The target is a cytidyltransferase-like domain-containing protein from a Candidatus Pacearchaeota archaeon: MLNSGINEIVGFTNGCFDVLHVGHLKLFQFIKENCDILIVGIDSDRRVKELKGDNRPVNCEKDRALMLESLVSVDRVYIFDSEDALTTLVKNVNPDLMVVGADYKDKRVIGSEHAKKLIFFEKINGYSTTKIMESASGG

The starting binder is a nanobody of 117 residues, numbered sequentially rather than by an antibody scheme: QVQLVESGGGLVQAGGSLRLSCAASGISITILRMAWYRQDPGKQRALVARIFPVGIKSYDDSVKGRFTISRDNAKNTVHLQMNSLKPEDTAVYYCNAFDPVRGLDYWGQGTQVTVSS

Modelled complex:
């Protein structure tokens, strides 16, 4: 019936988001419940390999972007390949709400100086790309 | 069984203030997006202000700096502080709640605000 308000609220999050699981979906739903537009930044394939090793990513960056863009909660996906690129992305998005995992509570959150509000999201135990990969290899 | 009950409307002179209240029953507002809408005769309801569960607020440009929306989850209430009122703020004001789990809107019955010159 009525649309969201005249001043659109922009949400942002970033991560690898390789093999999607319920924890990712709950994160995106939480953010989307608090914004009009959810923009997601994902690490490039090269950056994922540098951070997580040669066995990652399972899904290349174009496939990861397509999977996220197919979710009802996610409106735009951008790929970044460095900390500087992520900072520039967050600056250009200028989000009202940035959400990152709670494991970053005591760490620098790249680009957060360009967000109006920063929230730490508690991950749901039992869901991770690593755990999914370990289960699939038990054969 | 969900009810939203507005109060605090009335007649006020231009430049004055009013505080609208919305008391919710039958549902907790903690996870709800709460909003105030206004309706002019013969027109559709228009968004005035809203507040998201995490406390982010947004306003129609015409009321920015003059109106403040707030929520009190413990009392299950939402408020609209209306300052520097103008005759063009005259309308029926409605409390609205959006339940993201059910995908449902709830509406109050409205409260009249009349601003005299």
């Amino acid at each position: 019936m009525l649309n969201s308000g005249i001043n659109e609220i922009v949400g942002f999050t970033n991560g690898c988001f390789d093999v999607l699981h319920v924890g990712h979906l709950k994160l995106f739903q939480f953010i989307k419940e608090n914004c009009d537009i959810l923009i997601v930044g994902i690490d490039s394939d090269r950056r994922v390999k540098e951070l997580k090793g040669d066995n990652r990513p399972v899904n290349c960056e174009k496939d990861r972007a397509l999977m996220l863009e197919s979710l009802v909660s996610v409106d735009r996906v951008y790929i970044f390949d460095s900390e500087d690129a992520l900072t520039t992305l967050v600056k250009n998005v200028n989000p009202d709400l940035m959400v990152v995992g709670a494991d970053y509570k005591d760490k620098r959150v790249i680009g957060s100086e360009h967000a109006k509000k920063l929230i730490f999201f508690e991950k749901i135990n039992g869901y991770s790309t690593t755990k999914i990969m370990e289960s699939a290899s038990g054969g | 069984q969900v009810q939203l009950v507005e109060s605090g409307g009335g007649l006020v002179q231009a430049g004055g203030s009013l505080r609208l209240s919305c008391a919710a029953s039958g549902i907790s507002i903690t996870i709800l997006r709460m909003a105030w809408y206004r309706q002019d005769p013969g027109k559709q309801r228009a968004l005035v202000a809203r507040i998201f569960p995490v406390g982010i607020k947004s306003y129609d440009d015409s009321v920015k700096g003059r109106f403040t929306i707030s929520r009190d989850n413990a009392k299950n209430t939402v408020h609209l502080q209306m300052n520097s009122l103008k005759p063009e703020d005259t309308a029926v004001y409605y409390c609205n709640a959006f339940d993201p789990v059910r995908g449902l809107d709830y509406w109050g019955q409205g409260t009249q605000v009349t601003v005299s010159s």

The site comprises the target's N-terminal loop, a helix running through Q29–N34, the adjoining C35 and D36, and strand residues I9, L97, K117 and I119. The binder's CDR2 initially faces the strands and the end of the helix, CDR3 touches the helix, and the framework meets the N-terminal loop. All structures and binding effects here come from computational models, not from measurement.

The first step, R33->L in CDR1, ranks far worse than the start. Binder R33 has no stable contact with the target, yet with leucine the complex can no longer be placed reliably. Direct contacts do not explain the loss.

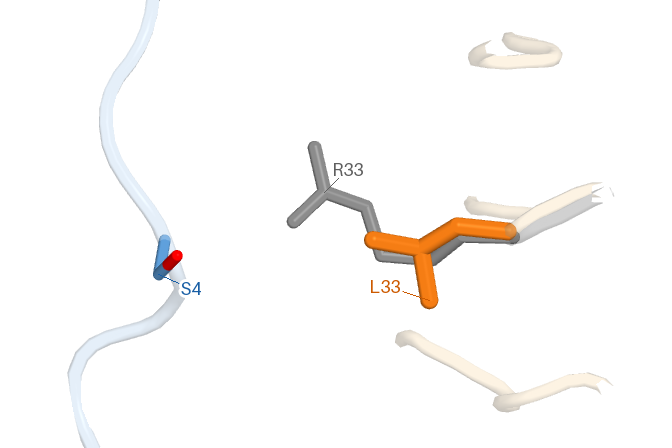
R33->L overlaid on the earlier pose near target S4, with the old side chain gray, the new one orange and the target blue. Throughout, dashed lines are the polar contacts of just the one model drawn; the text follows the consensus of the predictions, so the two can differ.

The second step, L32->F in CDR1, is predicted to improve binding and becomes the current lead. Neither side chain holds a contact with the target, but binder R38, F52 and S58 gain packing against target L2, C35 and I6, respectively. The larger ring may act indirectly, by adjusting how the binder sits.

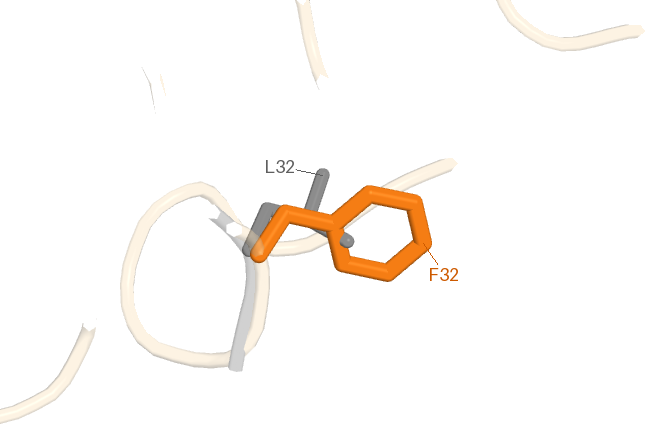
L32->F, with no target residue close enough to be drawn.

Step three pairs F52->K with V54->P in CDR2 and ranks far below the current lead. Binder F52 lies against target I9, N34 and C35, while V54 touches target F30, N34, K117 and I119 and hydrogen-bonds to N34 through its backbone. The variant has no reliable pose. Lysine brings charge to a partly nonpolar surface and proline lacks a backbone NH, so either could be responsible.

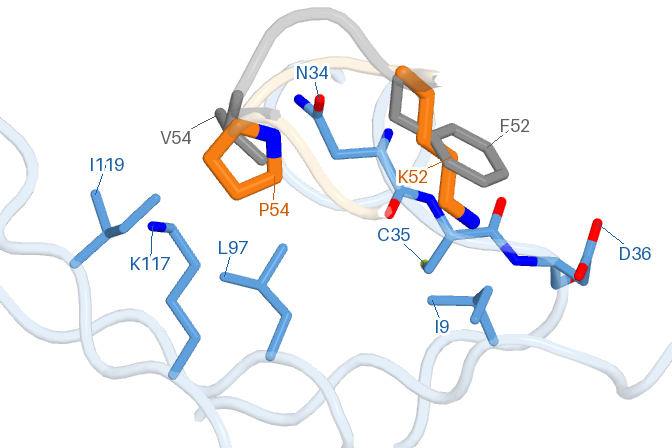
F52->K and V54->P overlaid on the earlier pose, near target I9, N34, C35 and I119.

Step four, R50->V with I56->P in CDR2, is predicted to impair binding severely. Binder R50 rests on target I6, hydrogen-bonds to the N7 backbone and forms a salt bridge with D36, while binder I56 covers target I9, L97 and K117. No dependable pose remains. Valine cannot supply those polar bonds and proline may distort the loop, but their effects are not separated here.

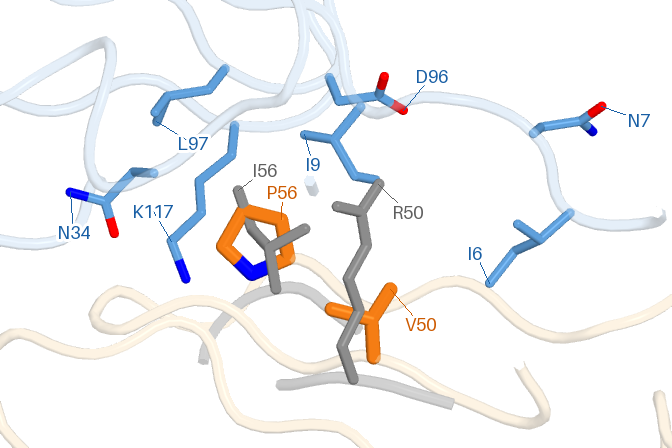
R50->V and I56->P, with target I6, N7, I9, L97 and K117.

In step five, P100->K in CDR3 leaves the ranking about the same, and proline stays. The proline lies against target E33. Lysine hydrogen-bonds to E33 through its backbone and packs against target K32, but this brings like charges together, as does the approach of binder D99 to target E33. Gains and repulsions may cancel.

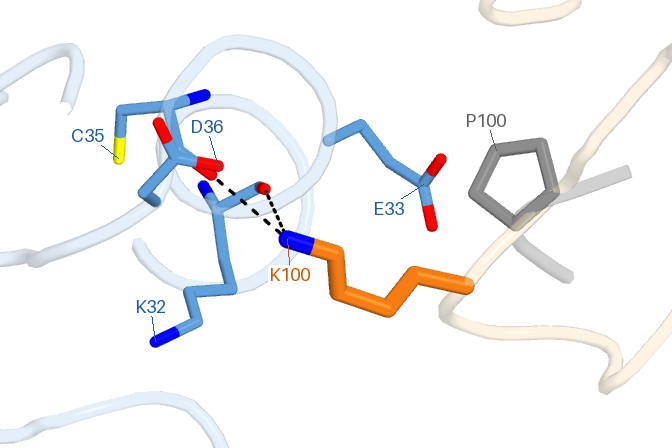
P100->K beside target K32, E33, C35 and D36.

V54->Y, the sixth step, ranks worse. Tyrosine keeps the backbone hydrogen bond to target N34 and the contacts with F30, K117 and I119, but no longer packs against N34. A compact side chain seems to fit this spot between helix and strand better than a large ring.

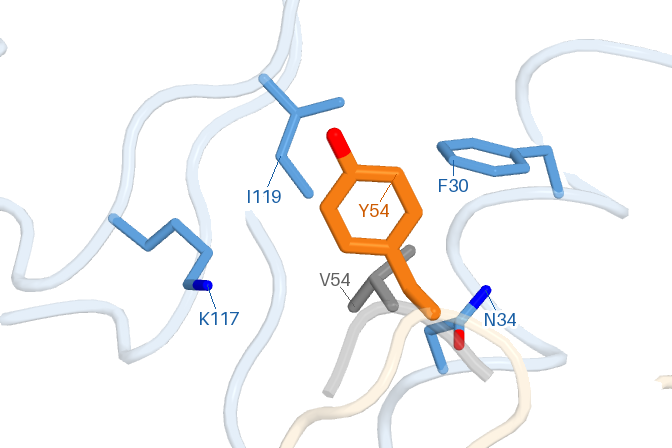
V54->Y among target F30, N34, K117 and I119.

Step seven combines F52->W and Y59->S in CDR2, and predicted binding falls sharply. Tryptophan keeps the phenylalanine's partners and adds target E33 and D36, while position 59 remains at the fringe of target I6. However, binder R50 and S58 lose their packing on the target's I6, S58 also leaves I9, and binder D99 nears target E33. The bigger ring may displace its neighbours, though neither edit is tested alone.

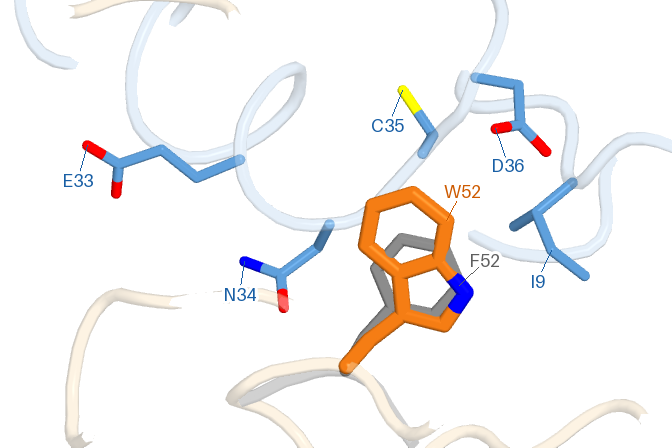
F52->W with target I9 and E33–D36.

With Y59->A and D99->H, step eight ranks better, and both edits enter the current lead. Position 59 only grazes the target before and after. Binder D99 has no steady partner, whereas histidine lies against target Q29 and E33 and hydrogen-bonds to E33. Binder R33 also gains a salt bridge to target D36, although R50 and S58 lose some packing. Removing an acid near E33 plausibly helps, but this step cannot divide the credit.

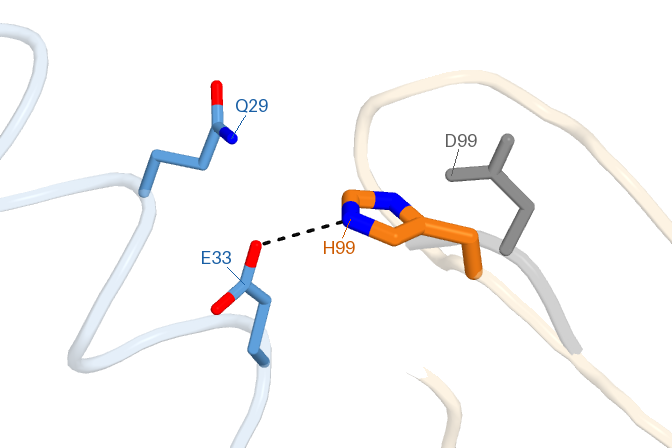
D99->H beside target Q29 and E33, with the old binder overlaid on the new pose.

Step nine, V54->P with V101->I, ranks much worse. Binder V54 sits against target F30, N34 and I119, and V101 in CDR3 against target Q29 and K32, but the variant yields no trustworthy pose. Both variants containing P54 behave this way, which casts suspicion on the proline and its effect on the backbone bond to N34 without isolating it.

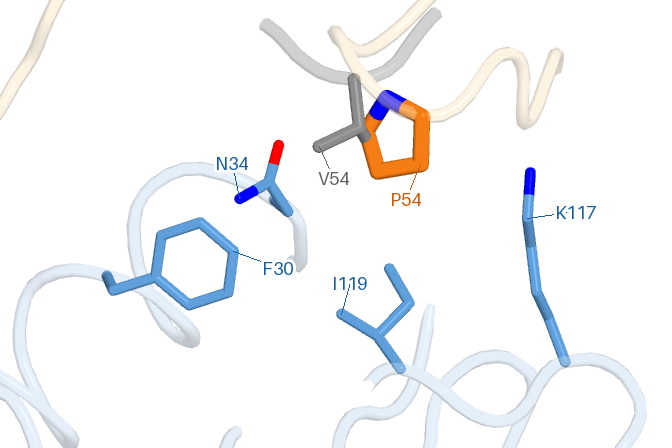
V54->P with target F30, N34, K117 and I119.

A large predicted loss of binding follows R50->N with I56->W in step ten. Asparagine keeps neither of the arginine's bonds to target N7 and D36. Tryptophan still touches target I9 but trades K117 for D96. The pose shifts, breaking the salt bridge from binder R33 and framework contacts with target L2. Shorter reach at 50 and extra bulk at 56 may both contribute.

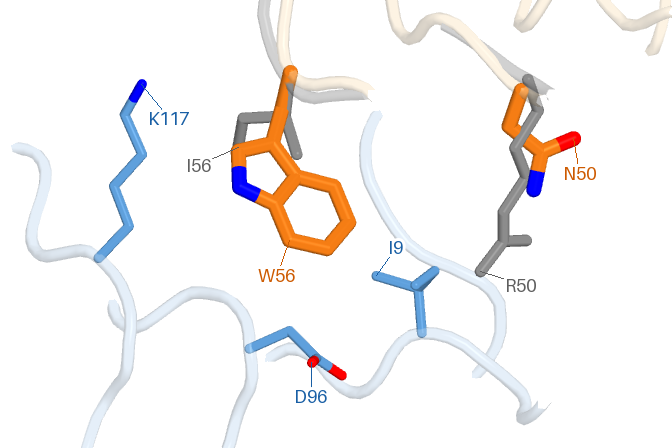
R50->N and I56->W near target I9, D96 and K117, with the old binder overlaid on the new pose.

Step eleven makes R50->V alone and is predicted to impair binding. Valine has no lasting target contact, so the bonds to target N7 and D36 disappear. This suggests that the arginine matters in its own right.

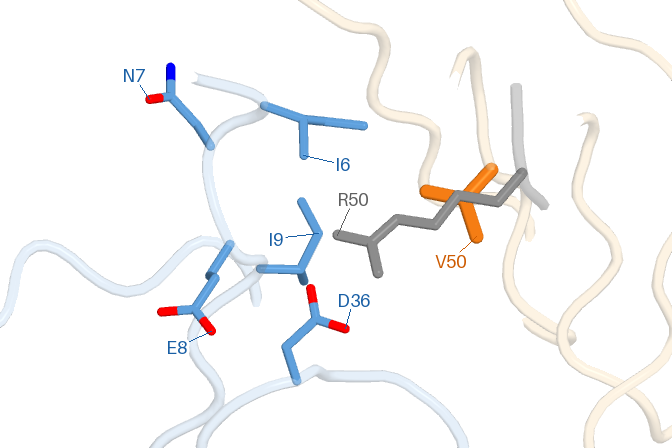
R50->V facing target I6–I9 and D36.

Step twelve repeats P100->K, now beside H99; it ranks better and is carried forward. Proline touches target K32 and E33, while lysine keeps the K32 packing and, along with binder V101, hydrogen-bonds to E33 through its backbone. Some contacts are lost, including the salt bridge from binder R33 to target D36. The repulsions of step five do not appear, so the value of this edit probably depends on its neighbours.

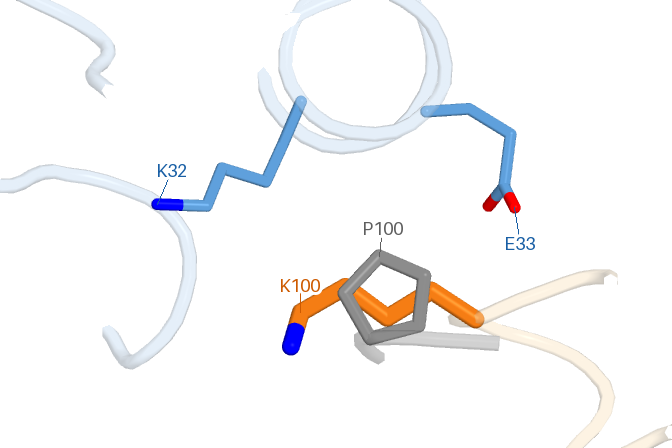
P100->K with target K32 and E33.

H99->D, the reversion made in step thirteen, ranks far worse. Histidine rests against target E33, whereas aspartate puts a negative charge beside it, and the backbone bond from binder K100 to E33 is lost. This single edit supports the inference that an acid at 99 is unfavourable next to the helix.

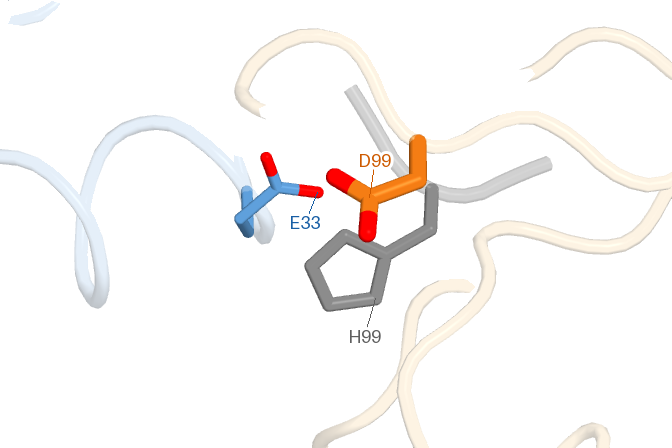
H99->D next to target E33.

Step fourteen, R50->Y, is predicted to impair binding greatly. Tyrosine packs against target I6, I9 and D36 and hydrogen-bonds to both D36 and the N7 backbone, but cannot form the salt bridge. Binder K100 and V101 also lose their backbone bonds to target E33. Together with valine and asparagine, this suggests that the position needs arginine's charge as well as its reach.

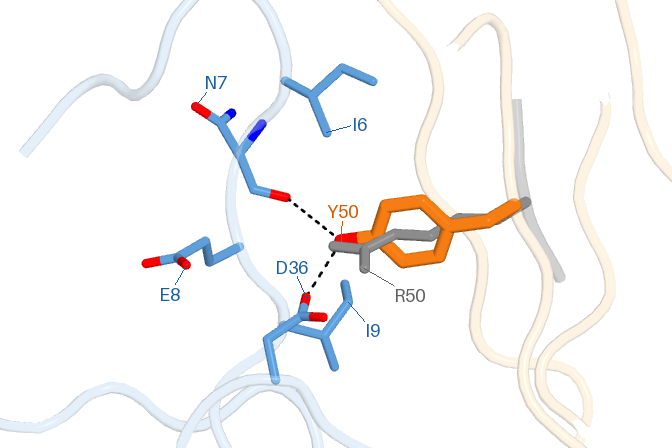
R50->Y with target I6–I9 and D36.

In step fifteen, I31->D in CDR1 makes little difference to the ranking and is not kept. Isoleucine only brushes target E33 and aspartate makes no steady contact, consistent with a peripheral position.

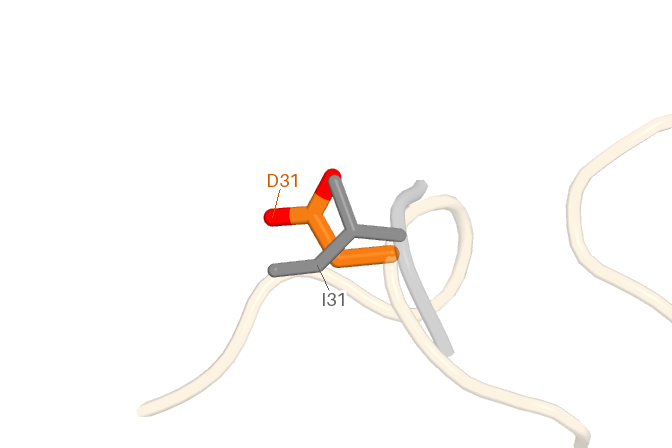
I31->D, with no target residue near enough to be shown.

The best design carries L32->F, Y59->A, D99->H and P100->K. It ranks far better than the start, and its interface is predicted with confidence: QVQLVESGGGLVQAGGSLRLSCAASGISITIFRMAWYRQDPGKQRALVARIFPVGIKSADDSVKGRFTISRDNAKNTVHLQMNSLKPEDTAVYYCNAFHKVRGLDYWGQGTQVTVSS

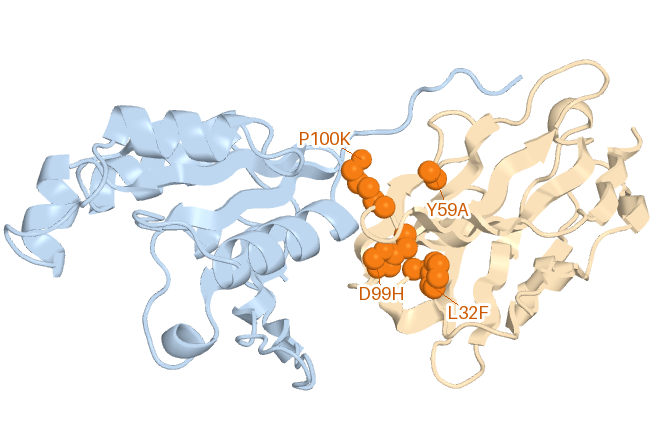
The final complex, with the target pale blue, the binder pale orange and the changed side chains as orange spheres.

Against this target, the predictions favor keeping CDR2's contact residues. Binder position 50 wants arginine, which reaches target D36 and the N7 backbone. F52, V54 and I56 provide nonpolar cover for target I9, F30, L97 and I119, with the V54 backbone bonded to target N34, although the evidence for 52 and 56 comes only from paired edits. In CDR3, the models favor histidine at 99 and, alongside it, lysine at 100, with the backbones of 100 and 101 bonded to target E33. Framework residues complete the interface along the target's N-terminal loop, and CDR1 does best with F32 and R33 despite their lack of steady contacts in the final model. The changes to avoid are an acid at 99, loss of the arginine at 33 or 50, a large ring at 54 and, less certainly, proline at 54 or 56, lysine at 52 or tryptophan at 52 or 56.